Nanobody design against a Mycobacteriales mycolyltransferase

Target, mycolyltransferase (possibly a single domain of it): MAFEVTGAIGDHYNEAGGASSPLGEPTSAEQDAPNGGKFQEFTGGVIYFKLPTGAKTVYGAIRLAWEAEGGAGGRLGYPTTDEQDIDGGKISQFENGSISYSIADDAVTVNA

Starting nanobody, numbered sequentially and not by an antibody scheme: EVQLVESGGGLVQPGGSLRLSCAASGFSFRTIHAIGWVRRAPGKGEELVAYIYTGIGKTDYADSVKGRFTISADISKNTAYLQMNSLRVEDTAVYYCAKGRILNPHSFSHWGQGTLVTVSS

Folding the sequences together gives this model.
């Protein structure tokens, strides 16, 4: 039996396309996160949930940098947007800043 | 721009140890980068023996060197190291420091000049 994806995380996952999305299949059950949130891991990324921001997805190089800052319990806090395309890269917004990735430079920038 | 300069190679007897250094410039180990050691022996292909994500310290090793080699990074010196213990004749190779892509750490964008390690009695 594969892991179920339910609740607010499940709603967000299904809206993104479920297993057909870049997230792919779940690789864990839903788990507790710092400061009263929840998260769930997938082959392609992770979804974090906390009120009032809601469920948001974090991927790839931005996820690596965010986790290096302490993740949801660190100085940037929870994601407030899904990862978004920008010219030449990607960006995710967090409670206390943002992280961007430049494809051309293969470089991550933390703006806190 | 990005430069990687290896040092520490030489001749060593089987069972001995060497520490290789890779001094980096053009980017900072304070941020996340994939840094690896790749070796080439005469008549053989490339082998990625170890890599580290700077900033977070996550490492991985080829099976052939697990338990014998340790990769590390010193942020203040902007230098990566490969501690090679229990060296064997088959470890003889030119060792290159390489900068990999963050999302594909086996895909190298920049290379050092290499440093020769000879393991021989």
């Amino acid at each position: 039996m594969a892991f179920e994806v339910t609740g607010a995380i499940g709603d967000h996952y299904n809206e993104a396309g479920g297993a057909s999305s870049p997230l792919g299949e779940p690789t864990s059950a839903e788990q507790d996160a710092p400061n009263g949130g929840k998260f769930q891991e997938f082959t392609g990324g992770v979804i974090y949930f906390k009120l009032p921001t809601g469920a948001k997805t974090v991927y790839g190089a931005i996820r690596l940098a965010w986790e290096a800052e302490g993740g949801a319990g660190g100085r940037l806090g929870y994601p407030t947007t899904d990862e978004q395309d920008i010219d030449g890269g990607k960006i995710s917004q967090f409670e206390n800043g943002s992280i961007s990735y430049s494809i051309a430079d293969d470089a991550v920038t933390v703006n806190a | 721009e990005v430069q990687l300069v290896e040092s520490g190679g030489g001749l060593v007897q089987p069972g001995g140890s060497l520490r290789l250094s890779c001094a980096a410039s053009g980017f900072s180990f304070r941020t996340i980068h994939a840094i690896g050691w790749v070796r080439r022996a005469p008549g053989k292909g490339e082998e990625l023996v170890a890599y580290i994500y700077t900033g977070i310290g996550k490492t991985d090793y080829a099976d052939s060197v697990k338990g014998r080699f340790t990769i590390s990074a010193d942020i203040s010196k902007n230098t990566a190291y490969l501690q090679m213990n229990s060296l064997r004749v088959e470890d003889t190779a030119v060792y290159y420091c390489a900068k990999g892509r963050i999302l594909n750490p086996h895909s190298f964008s920049h290379w050092g000049q290499g440093t020769l390690v000879t393991v021989s009695s």

All structures and binding outcomes here are computed predictions, not measurements.

Trial 1. If the Ile102Lys variant were built, would it bind better than the starting design, the first incumbent?

Result: Probably not; it is predicted to fall short. In the binder's CDR3 loop, Ile102 rests against target Ala61 and Asp106 and forms a backbone hydrogen bond to Asp106. With lysine, the binder has no reliable placement on the target. A charged tip may be unwelcome in this partly nonpolar site, even with an aspartate nearby.

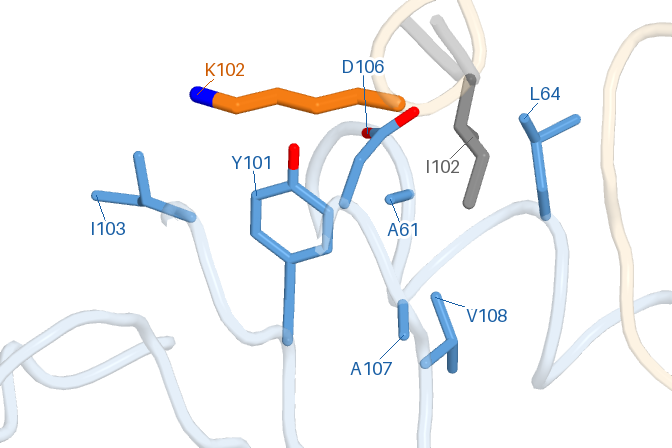
Ile102Lys laid onto the earlier design's pose, with the old side chain gray, the new one orange and target residues, including Ala61 and Asp106, blue. Only one of the repeated predictions is pictured each time, with dashes for its possible hydrogen bonds; the description keeps to bonds found in a majority of the models.

Trial 2. What do Ile56Tyr and Leu103Tyr together do to affinity?

Result: They reduce predicted affinity. The incumbent's Ile56, in CDR2, touches target Ala68, while its Leu103, in CDR3, lies against target Gly60 and Ala61. The variant's position is uncertain. Tyrosine rings may be too bulky for these close approaches, but neither change can be blamed alone.

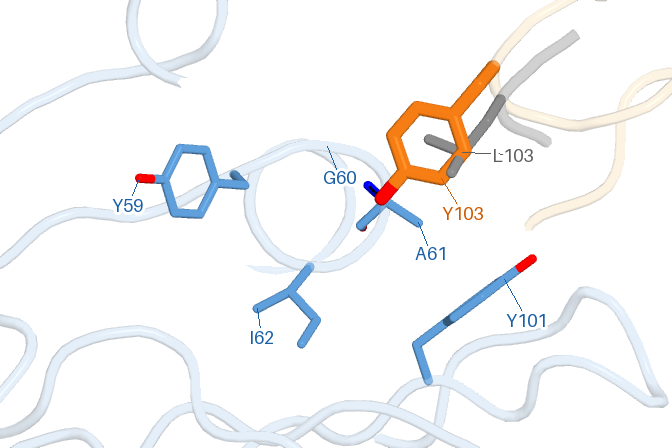
Leu103Tyr beside target Tyr59, Gly60, Ala61, Ile62 and Tyr101.

Trial 3. Is Gly100Asp expected to increase affinity?

Result: No; a decrease is expected. Gly100, in the binder's CDR3, only grazes target Asp106, and the variant finds no convincing binding arrangement. The new aspartate might repel Asp106, or its side chain might disturb the loop.

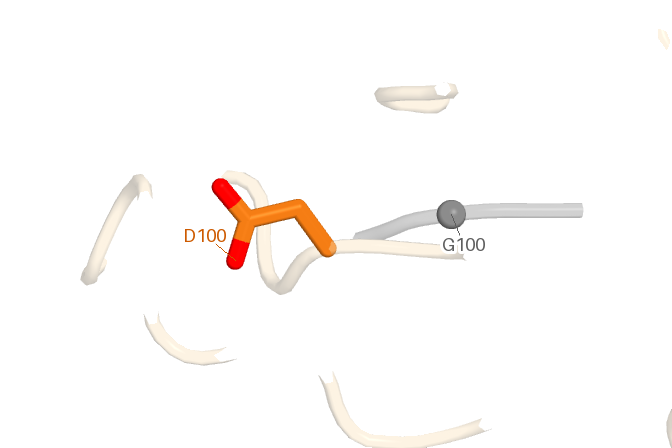
Gly100Asp, with no target residue close enough to draw.

Trial 4. How do Arg101Tyr and Ile102Arg together affect the bound state?

Result: The modelled bound state is destabilised. Both original CDR3 residues contact target Asp106, and Ile102 also reaches target Ala61. The variant cannot be placed with confidence. As with Ile102Lys, a charge replaces a hydrophobic contact, although the loss of binder Arg101 may also contribute.

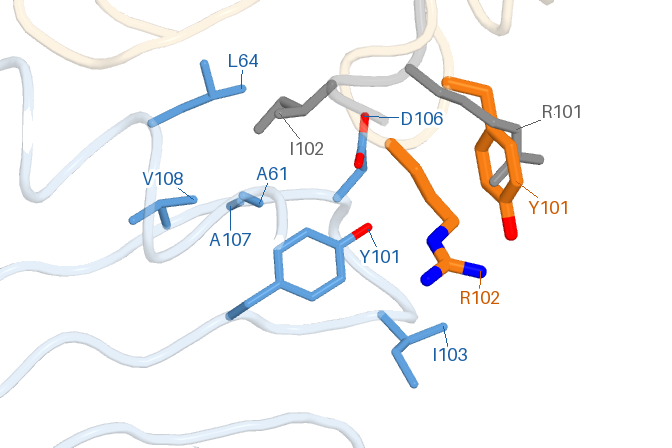
Arg101Tyr and Ile102Arg laid onto the earlier design's pose, near target Ala61, Leu64, Asp106 and Val108.

Trial 5. What is the binding outcome of Gly100Arg?

Result: Impaired binding is predicted. The glycine's faint contact with target Asp106 gives way to a poorly defined complex. Since both charges fare worse at binder position 100, a disturbed loop seems a likelier explanation than simple repulsion.

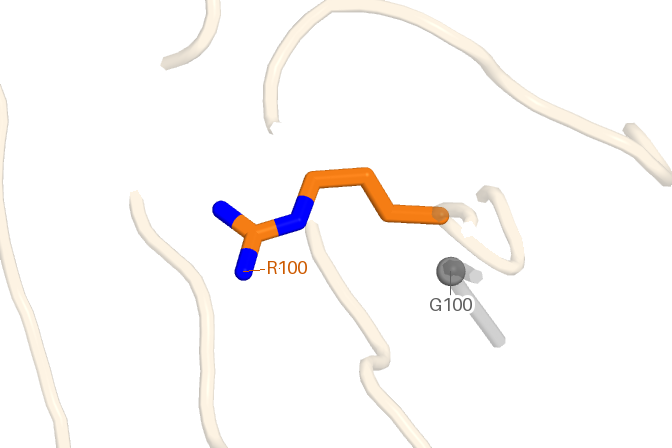
Gly100Arg, with no target residue within drawing range.

Trial 6. Is the variant with Ile56Leu and Leu103Asn worse at binding than the incumbent?

Result: No, they are predicted to be comparable. Binder Leu56 keeps the contact with target Ala68. Binder Asn103 loses target Gly60 but still touches Ala61 and hydrogen-bonds to its backbone, while binder Lys99 gains a salt bridge to target Asp106. These polar gains may only offset the lost hydrophobic packing. The starting design remains the incumbent.

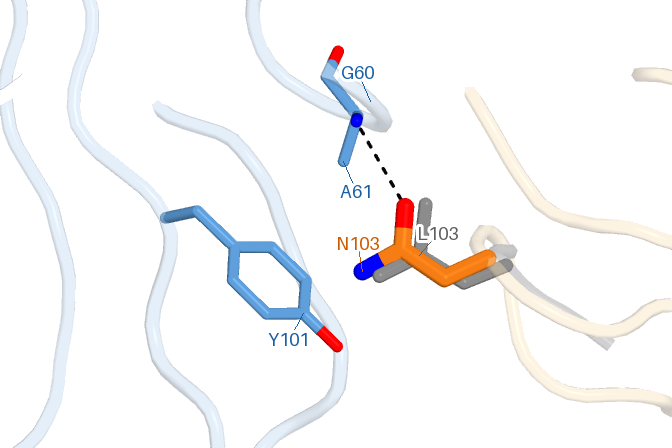
Leu103Asn beside target Gly60, Ala61 and Tyr101.

Trial 7. Would a variant with Arg101Tyr and Leu103Phe beat the incumbent at binding?

Result: Probably not; its computed binding is weaker. In the incumbent, Arg101 meets target Asp106 and Leu103 covers target Gly60 and Ala61. With aromatic rings at both positions, no dependable binding geometry emerges. Crowding at position 103 and loss of charge at 101 are both plausible causes, and this trial cannot separate them.

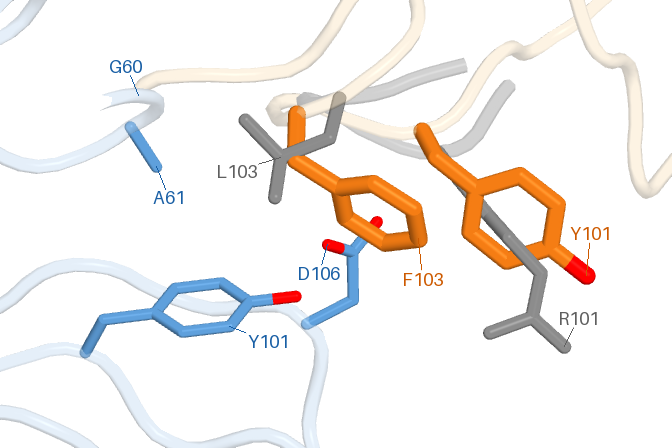
Arg101Tyr and Leu103Phe with target Gly60, Ala61, Tyr101 and Asp106.

Trial 8. What does Phe108Ile do to affinity?

Result: It raises predicted affinity, and the variant becomes the incumbent. Neither side chain at this binder CDR3 position makes lasting contact with the target, so contacts do not explain the gain. A smaller aliphatic residue may help the loop settle into a suitable shape.

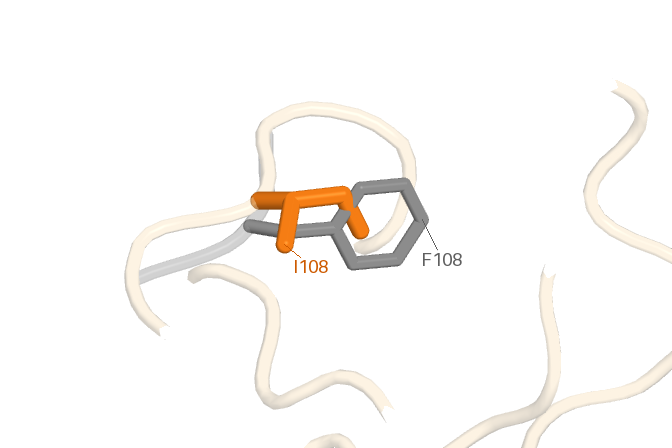
Phe108Ile, with no target residue near enough to show.

Trial 9. Is Thr31Phe expected to increase affinity?

Result: No; it is expected to lower it. Thr31, in the binder's CDR1, brushes target Val108, whereas phenylalanine makes no persistent contact. The larger hydrophobic side chain apparently finds nothing on the target to lie against.

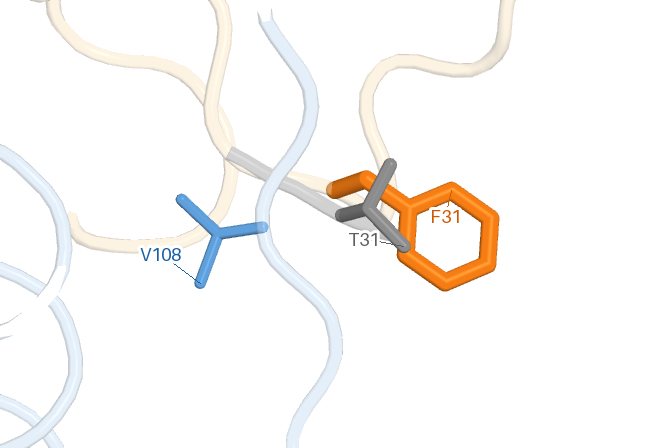
Thr31Phe near target Val108.

Trial 10. How would you characterise the impact of Tyr53Pro on the bound state?

Result: The bound state is predicted to be greatly destabilised. Tyr53, in the binder's CDR2, leans on Leu64 in a target helix, and the proline variant has no trustworthy placement. Proline removes the aromatic surface and restricts the backbone, and either effect could account for the loss.

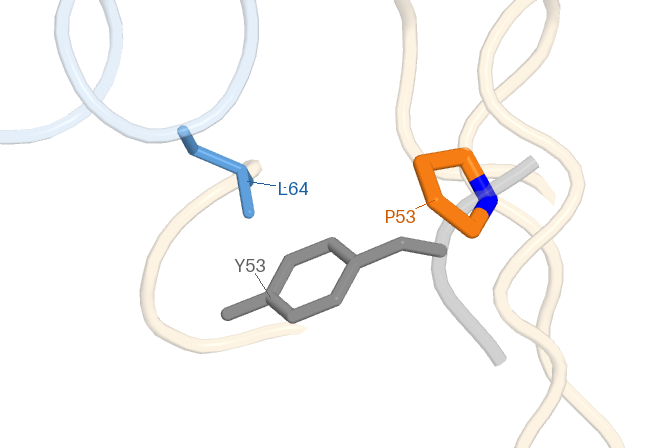
Tyr53Pro near target Leu64.

Trial 11. What is the binding outcome of Ile102Lys now that the incumbent carries Phe108Ile?

Result: Predicted binding is severely impaired. The incumbent's Ile102 still contacts target Ala61 and Asp106, with its backbone hydrogen bond intact, and lysine again leaves the complex unresolved. The change at binder position 108 does not appear to make a charge here acceptable.

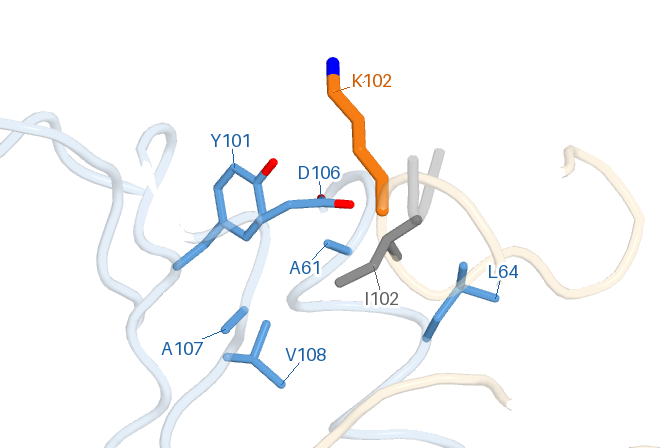
Ile102Lys among target Ala61, Leu64, Tyr101, Asp106, Ala107 and Val108.

Trial 12. Is the Ile32Met variant worse at binding than the incumbent?

Result: No, their computed binding is about equal, and the incumbent stays. Ile32, in the binder's CDR1, touches target Ala65. Methionine keeps that contact, extends to target Leu64 and Val108, and adds a backbone-to-backbone hydrogen bond with Val108. The broader contact brings no clear benefit, perhaps because holding a flexible methionine still has a cost.

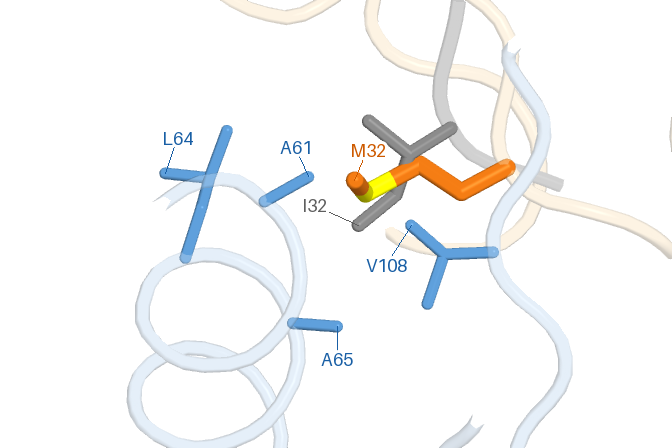
Ile32Met with target Ala61, Leu64, Ala65 and Val108.

Trial 13. If a variant with Gly26Lys and Gly100Pro were built, would it bind better than the incumbent?

Result: Most likely yes, by prediction, and both changes are carried forward. Binder position 26, in CDR1, has no stable target contact before or after, and Pro100 only skims target Asp106, as glycine does. These contacts leave the gain unexplained. Proline may stiffen CDR3 in a useful shape that aspartate and arginine do not support, but its effect cannot be separated from that of Lys26.

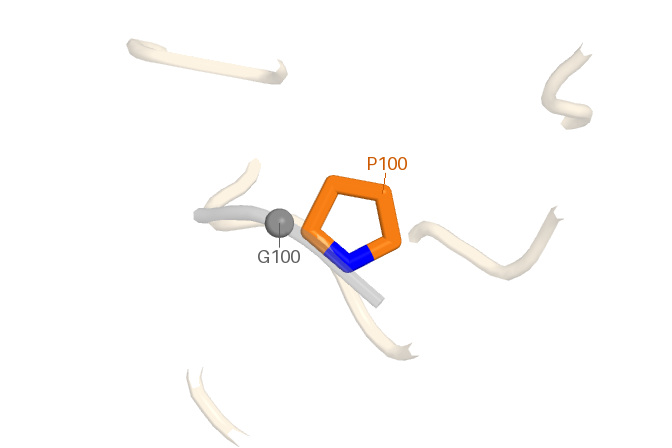
Gly100Pro, with no target residue close enough to appear.

Trial 14. What does Ile102Leu do to affinity?

Result: It reduces modelled affinity. The incumbent's Ile102 now contacts target Ala61, Asp106 and Ala107. Leucine keeps Asp106, Ala107 and the backbone hydrogen bond, but trades Ala61 for target Tyr101. Because the side chains are isomers, this suggests that the site is sensitive to branching as well as hydrophobicity.

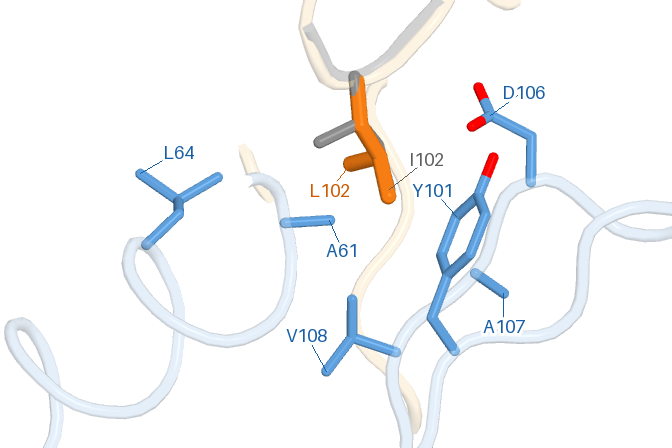
Ile102Leu with target residues including Ala61, Tyr101, Asp106 and Ala107.

Trial 15. Are Arg101Tyr and Leu103Thr together expected to increase affinity?

Result: No; a large decrease is expected. In this incumbent, Arg101 forms a salt bridge with target Asp106; tyrosine keeps the contact but cannot pair with the charge. Binder Thr103 still meets target Gly60 and Ala61, though it offers less nonpolar surface than leucine. Either change could be responsible. The loss comes despite binder Ile56 gaining contact with target Leu64 and binder Lys99 forming its own salt bridge to Asp106.

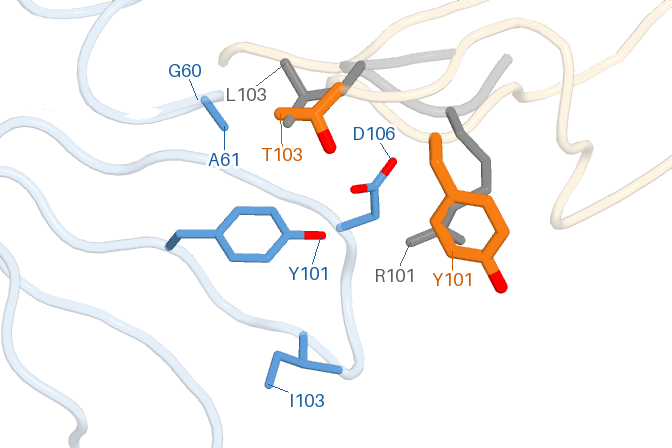
Arg101Tyr and Leu103Thr with target Gly60, Ala61, Tyr101, Ile103 and Asp106.

Trial 16. How does Ile108Tyr affect the bound state?

Result: The computed bound state is destabilised, so the binder keeps Ile108. Neither residue consistently touches the target, leaving no direct explanation at the interface. Isoleucine has now outperformed both phenylalanine and tyrosine, which suggests that an aromatic ring suits this part of CDR3 less well.

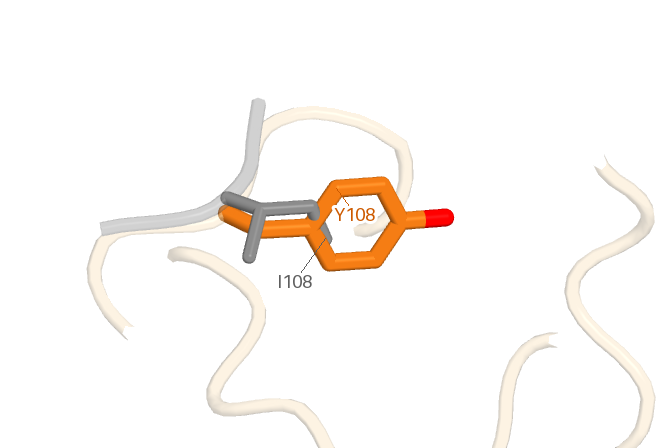
Ile108Tyr, with no target residue near enough to draw.

Trial 17. What is the binding outcome of His33Val?

Result: Improved binding is predicted, and the variant becomes the incumbent. At this binder CDR1 position, histidine and valine both sit against Ala107 in a target strand. With the partner unchanged, the gain may come from a compact nonpolar side chain matching alanine's methyl group better than a polar ring does.

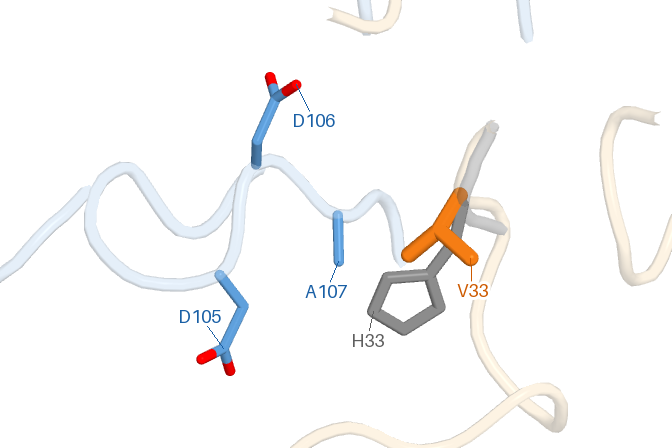
His33Val beside target Asp105, Asp106 and Ala107.

The best design overall carries Gly26Lys, His33Val, Gly100Pro and Phe108Ile. It is predicted to bind far better than the starting design, with moderate confidence in the modelled interface.

Final nanobody: EVQLVESGGGLVQPGGSLRLSCAASKFSFRTIVAIGWVRRAPGKGEELVAYIYTGIGKTDYADSVKGRFTISADISKNTAYLQMNSLRVEDTAVYYCAKPRILNPHSISHWGQGTLVTVSS

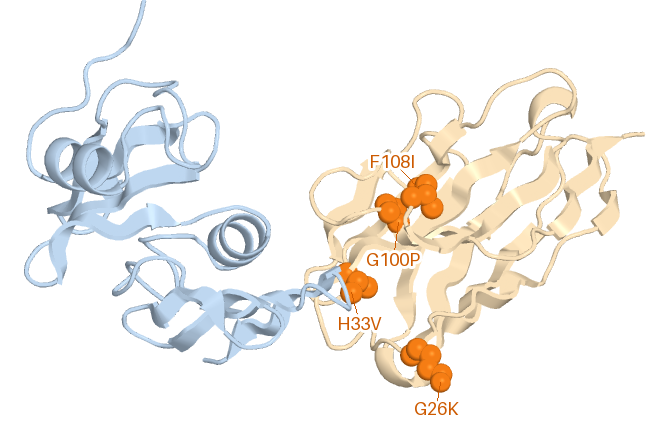
The whole final complex, with the target pale blue, the binder pale orange and side chains that differ from the start as orange spheres.

Against this target, the predictions favor mostly hydrophobic side chains along the target's Gly60 to Ala68 stretch, supported by packing and backbone hydrogen bonds along its Asp105 to Val108 stretch. Binder Ile102 spans both regions, touching Ala61 and Asp106, and is preferred over leucine and lysine. Binder Ile32 also spans them in the final design, touching Ala65 and pairing its backbone with Val108; methionine offers no clear advantage there. Binder Tyr53, Ile56 and Leu103 cover target Leu64, Ala68 and the Gly60 and Ala61 pair respectively, while the small, nonpolar binder Val33 suits target Ala107.

Binder Lys99 hydrogen-bonds to the backbone of target Asp105. Keeping binder Arg101 also looks prudent, although it is only ever replaced alongside another change and is not among the final design's main contacts. Away from the main contacts, the predictions favor isoleucine over an aromatic residue at binder position 108, and Pro100 together with Lys26.

In the binder, they disfavor charge at positions 100 and 102, proline at 53 and phenylalanine at 31. Aromatic rings at 56, 101 and 103 are also suspect, though that evidence comes only from paired changes. Extra contacts alone are no assurance of better predicted binding.